# Tuning a minibinder against a lipoprotein

The target was a lipoprotein, or possibly one domain of it. The binding site combined a largely hydrophobic helical face with neighboring strands and polar loops, and the binder was a 68-residue helical miniprotein.

Target sequence: MNFNNIKVNFIVAIILISGCDNLGRSSKVADVKKNQDRSMGRQIFFDSCIKNDRHGTSLYDCADPAELLSVEISEKVQKSKKGKALIESGYRQWTPENNVEIRVKVSGGVVDRRSQGGGIVFIINNIESFDVARGSGI

Starting binder: DYAGVTSPEEAREAFLELLVPFFANGRDPKKRRRYQRRARQLLRVVRRIGSEGLAELERNLKYMIEDD

Backbone model:
């Protein structure tokens, strides 16, 4: 029986898929919100959309914006050129005529603010890139 | 305190410096109230300068100050 080979192949495939999903691949906002406890203590990568209003900053899945994840920005990123540029682009969303959609590739971690009267919050620790376009609010 | 802000360019710089922590921390109600107080202070200065080129900045400061 190729039992050891079959088990090794399935285990390796499962481990590789799970490893890619957990360690190197972009997550969905909806999945992180669905699996909040599993998301704690991990570096998480998002390829998603970001919006800002007077209540704060949120991430959402660009194709499925039903779920919003509250965002904070680390001090390192706030002081960076990319961080300042992202923030400058984000406040343009306050003017509806600009019709701004911002897509981001960011990484960071989730912290639990539920004991403080909030929810979970994603802390942006790195901006790989972002792109500003006119949004879908036609 | 924005007493040293006298030009439109200085006002825009002060706004960007206020905007950074507001985006970064604006969801915390205590921090948000602190940034709103600073936004009110800057709004008084923007109105004192009175430049037509600050109309968008004045609107954005009013937006920050609004409560739900």
């Amino acid at each position: 029986m190729n039992f050891n080979n079959i088990k090794v192949n399935f285990i390796v495939a499962i481990i590789l898929i799970s490893g890619c999903d957990n360690l190197g691949r972009s997550s969905k906002v909806a999945d992180v919100k669905k699996n909040q406890d599993r998301s704690m203590g991990r570096q998480i990568f998002f390829d998603s959309c970001i919006k800002n209003d007077r209540h704060g900053t949120s991430l959402y899945d660009c194709a499925d914006p039903a779920e919003l994840l509250s965002v904070e920005i680390s001090e390192k990123v706030q002081k960076s050129k990319k961080g300042k540029a992202l923030i400058e682009s984000g406040y343009r969303q306050w003017t509806p005529e600009n019709n701004v959609e911002i897509r981001v590739k960011v990484s960071g971690g989730v912290v639990d603010r539920r004991s403080q009267g909030g929810g979970i919050v994603f802390i942006i620790n790195n901006i790989e890139s972002f792109d500003v376009a006119r949004g879908s609010g036609i | 305190d924005y007493a040293g802000v006298t030009s439109p360019e200085e006002a825009r710089e002060a706004f960007l410096e206020l905007l950074v922590p507001f985006f970064a921390n604006g969801r915390d109600p205590k921090k948000r109230r602190r940034y709103q107080r600073r936004a009110r202070q800057l709004l008084r200065v923007v109105r004192r300068i009175g430049s037509e080129g600050l109309a968008e900045l004045e609107r954005n400061l009013k937006y920050m100050i609004e409560d739900d």

The binder's first helix lay against the target's Ile87, Tyr91 and Trp94, while its third helix and tail reached the target's Arg54 and His55. Every structure and binding effect here came from computation, not experiment. Each trial was compared with the working design, the best version up to that point.

## Trial 1

Once serine 7 to threonine, phenylalanine 23 to valine and asparagine 60 to isoleucine were introduced, predicted binding weakened. Phe23 had nestled among the target's Asn52, Ile87, Gly90, Tyr91 and Trp94, and valine may have underfilled that space. However, the variant could not be placed reliably, and Asn60 had also touched Tyr91 and Trp94.

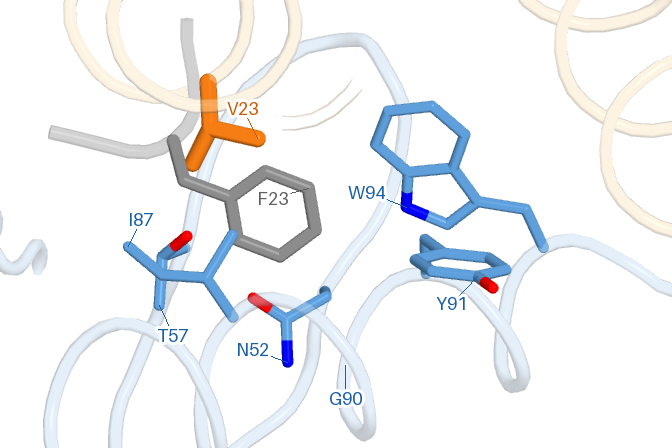
Phenylalanine 23 to valine near the target's Asn52, Ile87 and Tyr91, with the old side chain gray, the new one orange and target residues blue. Here and below, any dashes link polar atoms that lie close in one sampled model; the text counts only contacts that most of the models share.

## Trial 2

With leucine 19 to lysine, arginine 27 to glutamate and aspartate 68 to serine present, the modelled hold loosened and its geometry became uncertain. Lysine put a charge where leucine had met the target's Tyr91 and Trp94, while serine removed the charge that had paired with the target's Arg54. Either could have hurt, as could the charge reversal near the target's His55.

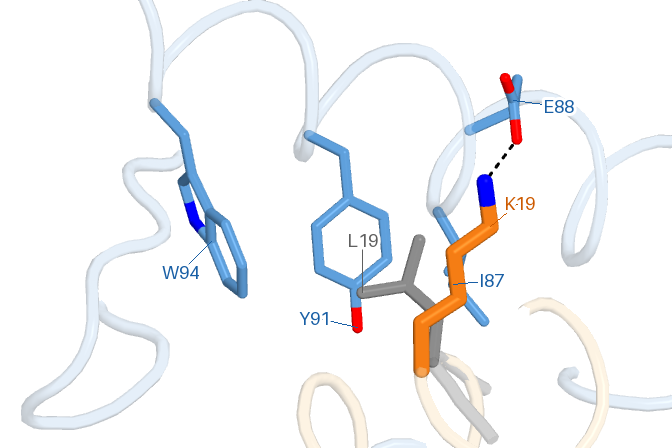
Leucine 19 to lysine beside the target's Tyr91 and Trp94.

## Trial 3

Phenylalanine 23 to tryptophan and arginine 32 to histidine together appeared detrimental to predicted binding. No dependable arrangement emerged. Tryptophan may have crowded the pocket, or histidine may have fallen short of the target's Arg54 backbone, to which Arg32 had hydrogen-bonded.

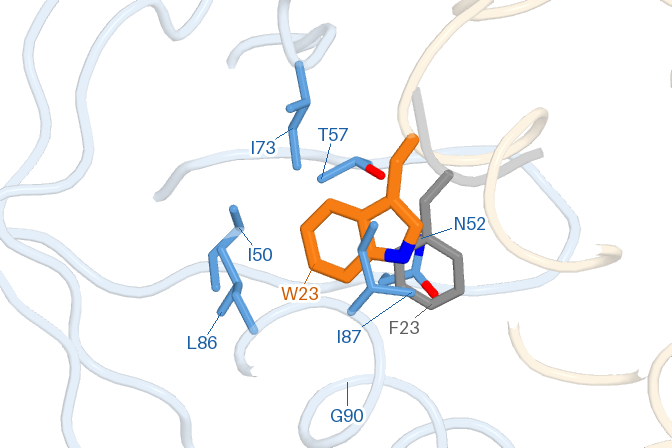
Phenylalanine 23 to tryptophan among the target's Asn52, Thr57 and Ile87.

## Trial 4

Once phenylalanine 15 to methionine, phenylalanine 22 to tryptophan and tyrosine 63 to tryptophan were introduced, predicted binding was about the same. Met15 still met the target's Tyr91, and both tryptophans lay against its Arg54 and Trp94, although position 63 lost a hydrogen bond. Larger rings apparently fitted without adding much, and the starting design stayed.

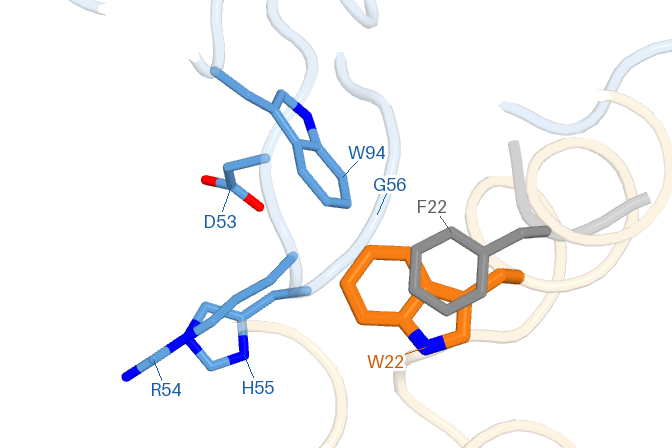
Phenylalanine 22 to tryptophan beside the target's Arg54 and Trp94.

## Trial 5

With phenylalanine 22 to lysine, phenylalanine 23 to methionine and aspartate 68 to glutamate in place, the predicted grip slackened. The binder's position was unclear. It had lost adjacent interface rings, and Lys22 might have repelled the target's Arg54.

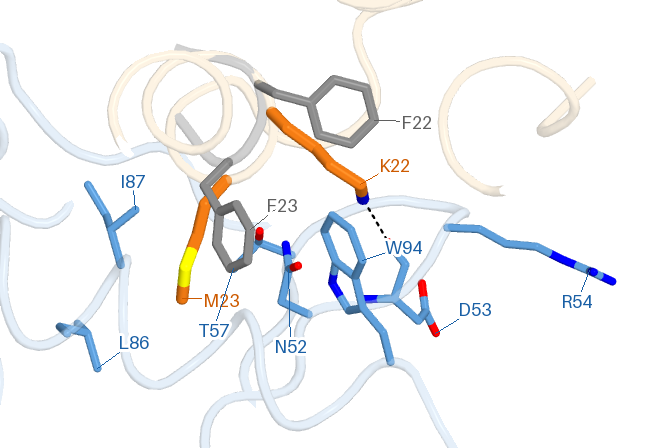
Phenylalanine 23 to methionine and phenylalanine 22 to lysine near the target's Arg54, Ile87 and Trp94.

## Trial 6

Phenylalanine 22 to leucine with alanine 24 to proline appeared highly detrimental in the prediction, leaving no credible binding arrangement. Ala24 had sat against the target's Ile73 and Gln78. Proline lacks a backbone NH and may have distorted this helix, while leucine offered the target's Arg54 and Trp94 no flat ring.

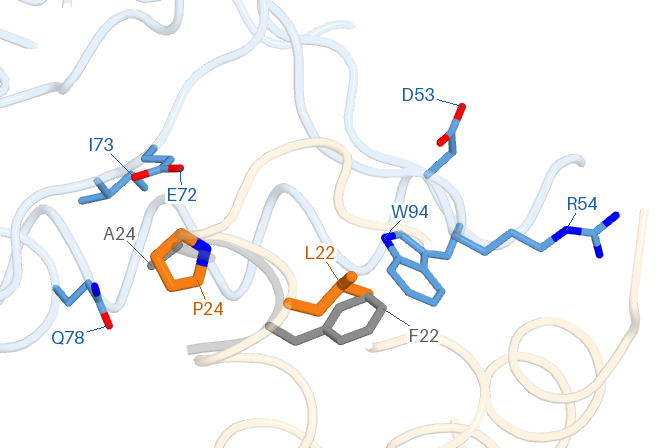
Alanine 24 to proline and phenylalanine 22 to leucine, with the target's Ile73, Gln78, Arg54 and Trp94.

## Trial 7

Once leucine 19 to tyrosine and serine 51 to alanine were introduced, expected affinity hardly changed. Tyr19 hydrogen-bonded to the target's Asn52 and the backbones of Ile87 and Tyr91. Meanwhile the binder's Phe23 traded Tyr91 and Trp94 for Thr57 and Ile73, perhaps cancelling the gain. Position 51 stayed off the interface, and neither substitution was kept.

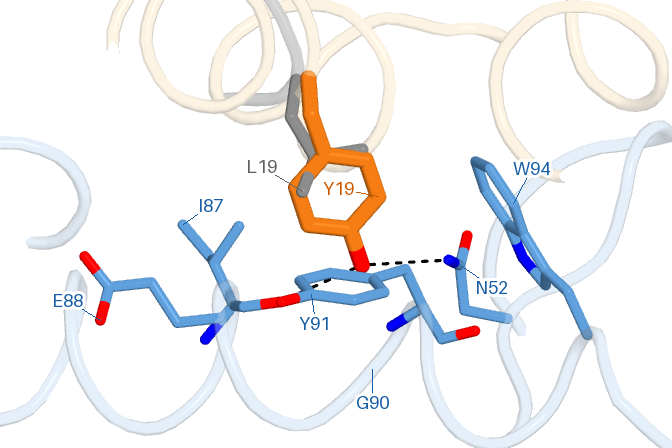
Leucine 19 to tyrosine among the target's Asn52, Ile87, Tyr91 and Trp94.

## Trial 8

With phenylalanine 23 to tyrosine and glutamate 56 to tyrosine present, the computed hold loosened sharply, and no placement was trustworthy. Glu56 had only grazed the target's Thr95, so suspicion fell mainly on position 23, where a buried hydroxyl might have lacked room or a partner.

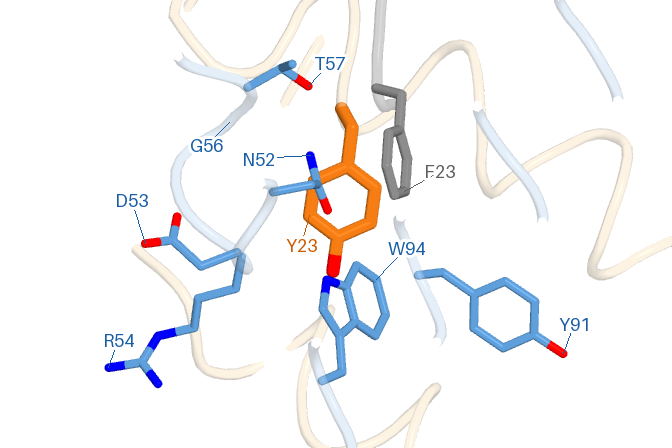
Phenylalanine 23 to tyrosine, laid onto the earlier design's pose, near the target's Asn52, Thr57 and Trp94.

## Trial 9

Leucine 16 to valine and glutamate 66 to aspartate appeared inconsequential for predicted binding and were not retained. Val16 picked up contact with the target's Glu88, and Asp66 preserved the salt bridge to its Arg54. Small losses, including the hydrogen bond from the binder's Asp68 to the target's His55, may have offset any benefit.

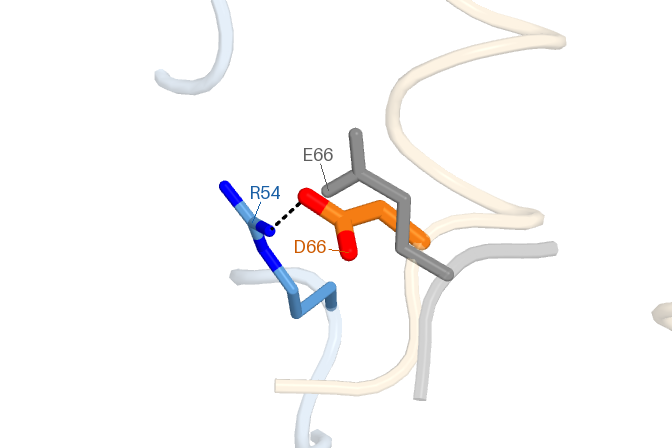
Glutamate 66 to aspartate beside the target's Arg54.

## Trial 10

Once leucine 16 to isoleucine and tyrosine 63 to arginine were introduced, the binder was predicted to be far weaker, with no well-defined fit. Leu16 had made no lasting contact, whereas Tyr63 had rested against the target's Asp53, Arg54 and Trp94. A positive charge so near Arg54 was a plausible culprit.

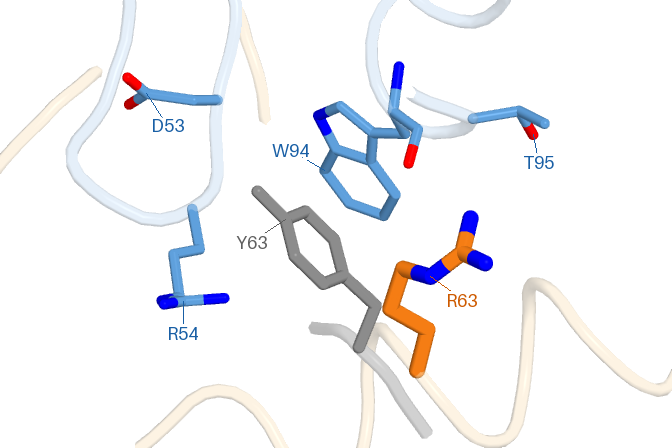
Tyrosine 63 to arginine near the target's Asp53, Arg54 and Trp94.

## Trial 11

With leucine 16 to arginine and arginine 27 to glutamine present, the modelled hold tightened. Arg27 had hydrogen-bonded to the target's His55 backbone; Gln27 bonded to the Thr57 backbone instead, still touching Gly56 and Ser70. Arg16 only brushed the target's Glu88, though their opposite charges may have helped. Both entered the working design.

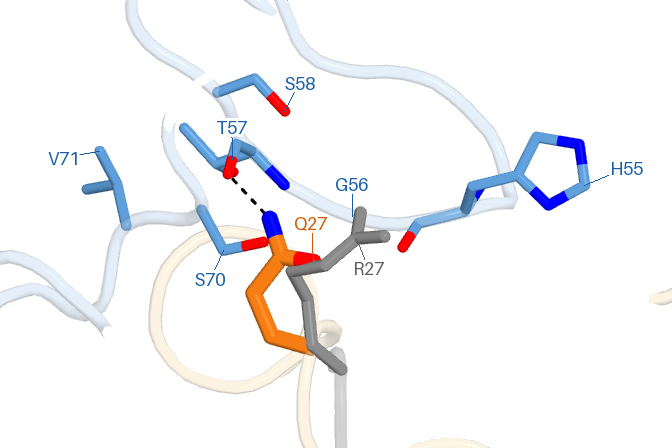
Arginine 27 to glutamine beside the target's His55, Gly56, Thr57 and Ser70.

## Trial 12

Aspartate 28 to asparagine with methionine 64 to leucine appeared beneficial to predicted binding, and both were carried forward. Leu64 covered the target's Trp94 as methionine had, and Asn28 skimmed its Gln116. The gain may have been indirect: the binder's Phe23 regained contact with Trp94 and Gln27 bonded to the target's His55 backbone, although Glu66 lost its salt bridge.

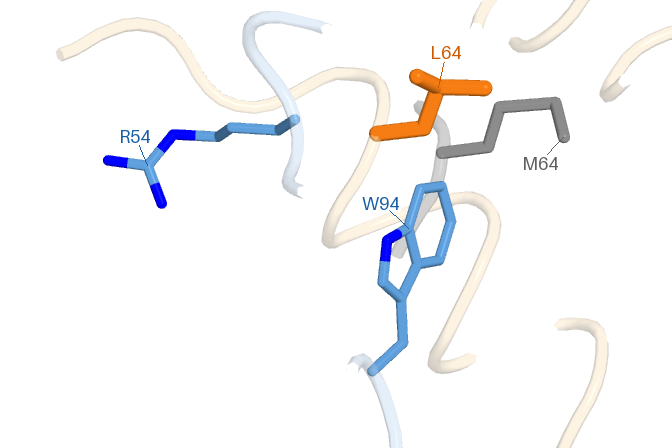
Methionine 64 to leucine near the target's Trp94 and Arg54.

## Trial 13

Once leucine 19 to valine and asparagine 28 to glutamine were introduced, computed affinity fell, so both were dropped. Valine touched the target's Tyr91 but no longer Trp94, suggesting it was too short. Gln28 gained a hydrogen bond to the target's Glu72, but the binder's Gln27 and Pro29 lost their contacts with His55 and Gly117, respectively.

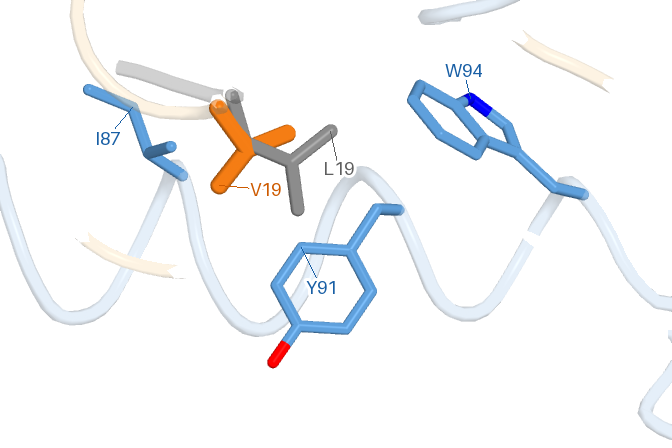
Leucine 19 to valine beside the target's Tyr91 and Trp94.

## Trial 14

With valine 20 to phenylalanine, phenylalanine 23 to isoleucine and glutamate 66 to arginine in place, the predicted grip strengthened. Val20 had touched the target's Gln78, whereas Phe20 spread over Lys84 and Ile87. Ile23 kept most of its predecessor's partners, apart from Trp94, so the larger and smaller side chains may have complemented each other. Arg66 made a backbone hydrogen bond with the target's Arg54, and the binder's Arg16 settled against Tyr91. All three substitutions joined the working design.

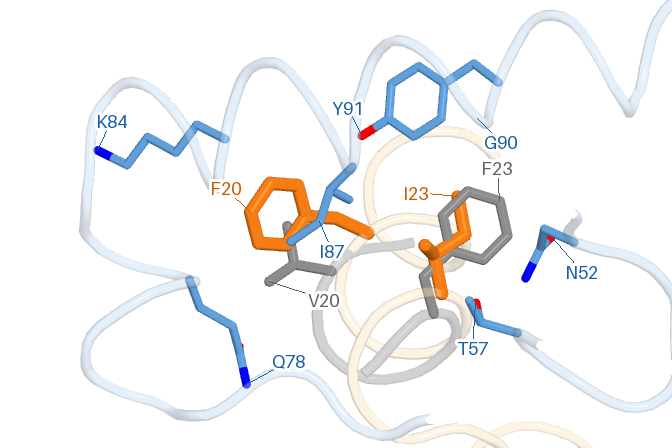
Phenylalanine 23 to isoleucine and valine 20 to phenylalanine near the target's Asn52, Lys84, Ile87 and Tyr91.

## Trial 15

Glutamate 56 to threonine, arginine 59 to lysine and tyrosine 63 to aspartate together appeared to improve predicted binding, and were kept. Thr56 retained contact with the target's Pro96, and position 59 remained off the interface. Asp63 gave up the target's Trp94 but stayed against Arg54. Its negative charge may have suited that arginine, though no salt bridge appeared.

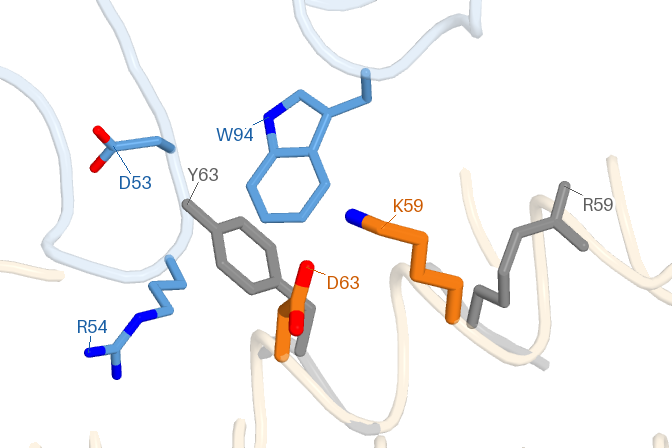
Tyrosine 63 to aspartate and arginine 59 to lysine, with the target's Asp53, Arg54 and Trp94.

## Trial 16

Once glutamine 27 to arginine and asparagine 60 to alanine were introduced, modelled binding was neither clearly tighter nor weaker. Arg27 added hydrogen bonds to the target's Ser58 and Ser70, while Ala60 lost asparagine's bond to the target's Trp94 backbone. These effects may have cancelled, and the working design stood.

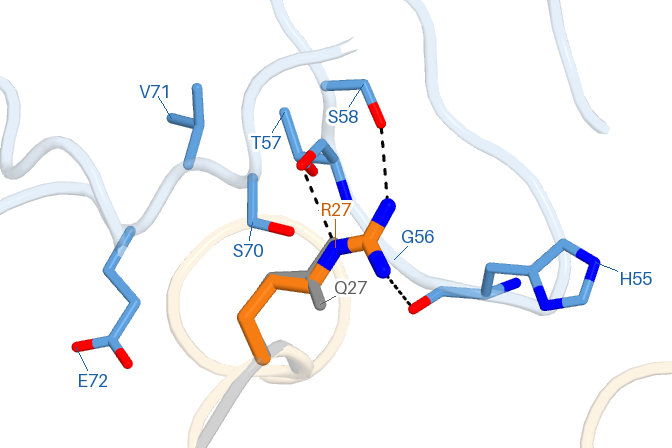
Glutamine 27 to arginine beside the target's His55, Thr57, Ser58 and Ser70.

## Trial 17

With phenylalanine 20 to leucine and arginine 32 to threonine present, the predicted hold loosened greatly and the binder shifted. Leu20 kept the target's Ile87 but lost Lys84 and Glu88, while Thr32 no longer reached Arg54 or His55. The binder's Gln27 also lost its bonds to the target's backbone. Shortening both side chains probably removed supports on either side of the interface.

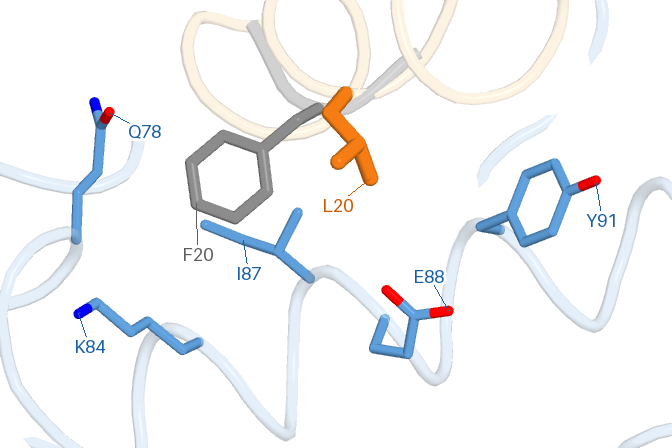
Phenylalanine 20 to leucine near the target's Lys84, Ile87 and Glu88.

## What this target wants

The best design came from trial 15 and carried the substitutions of trials 11, 12, 14 and 15. It was predicted to bind far better than the start, with a confidently modelled interface.

Final binder: DYAGVTSPEEAREAFRELLFPFIANGQNPKKRRRYQRRARQLLRVVRRIGSEGLATLEKNLKDLIRDD

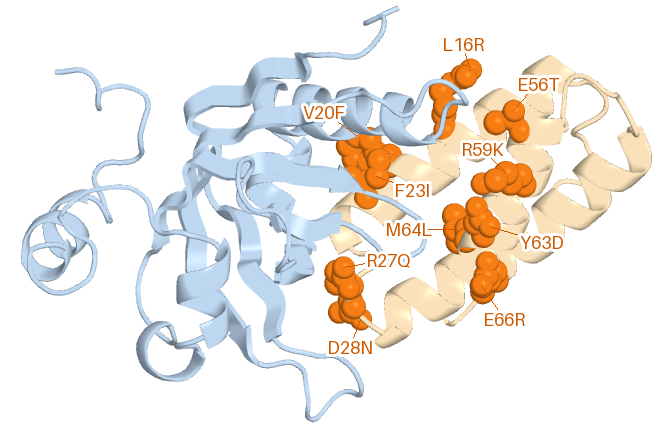
The final complex, with the target pale blue, the binder pale orange and side chains that differ from the start as orange spheres.

Because substitutions always came in groups, the lessons for single positions are inferences. The predictions favored a hydrophobic first helix against the target's Ile87, Tyr91 and Trp94: leucine or tyrosine at binder position 19, an aromatic ring at 22, and phenylalanine at 20 paired with isoleucine at 23. Arg16 and Leu64 supported that patch in the final model.

Around the target's Arg54 to Thr57, the predictions favored long hydrogen-bond donors, with glutamine or arginine at binder position 27 and arginine at 32. Aspartate at 63 and 68 suited the neighborhood of Arg54, although the binder's Arg66 showed that a positive charge was tolerated there in the tail.

The choices to avoid were those found in designs predicted to be weaker: lysine at 19 or 22, arginine at 63, proline at 24, glutamate at 27, and shorter side chains at 19, 20 or 32. Position 23 looked especially selective, since valine, methionine, tyrosine and tryptophan each came with a loss of predicted binding.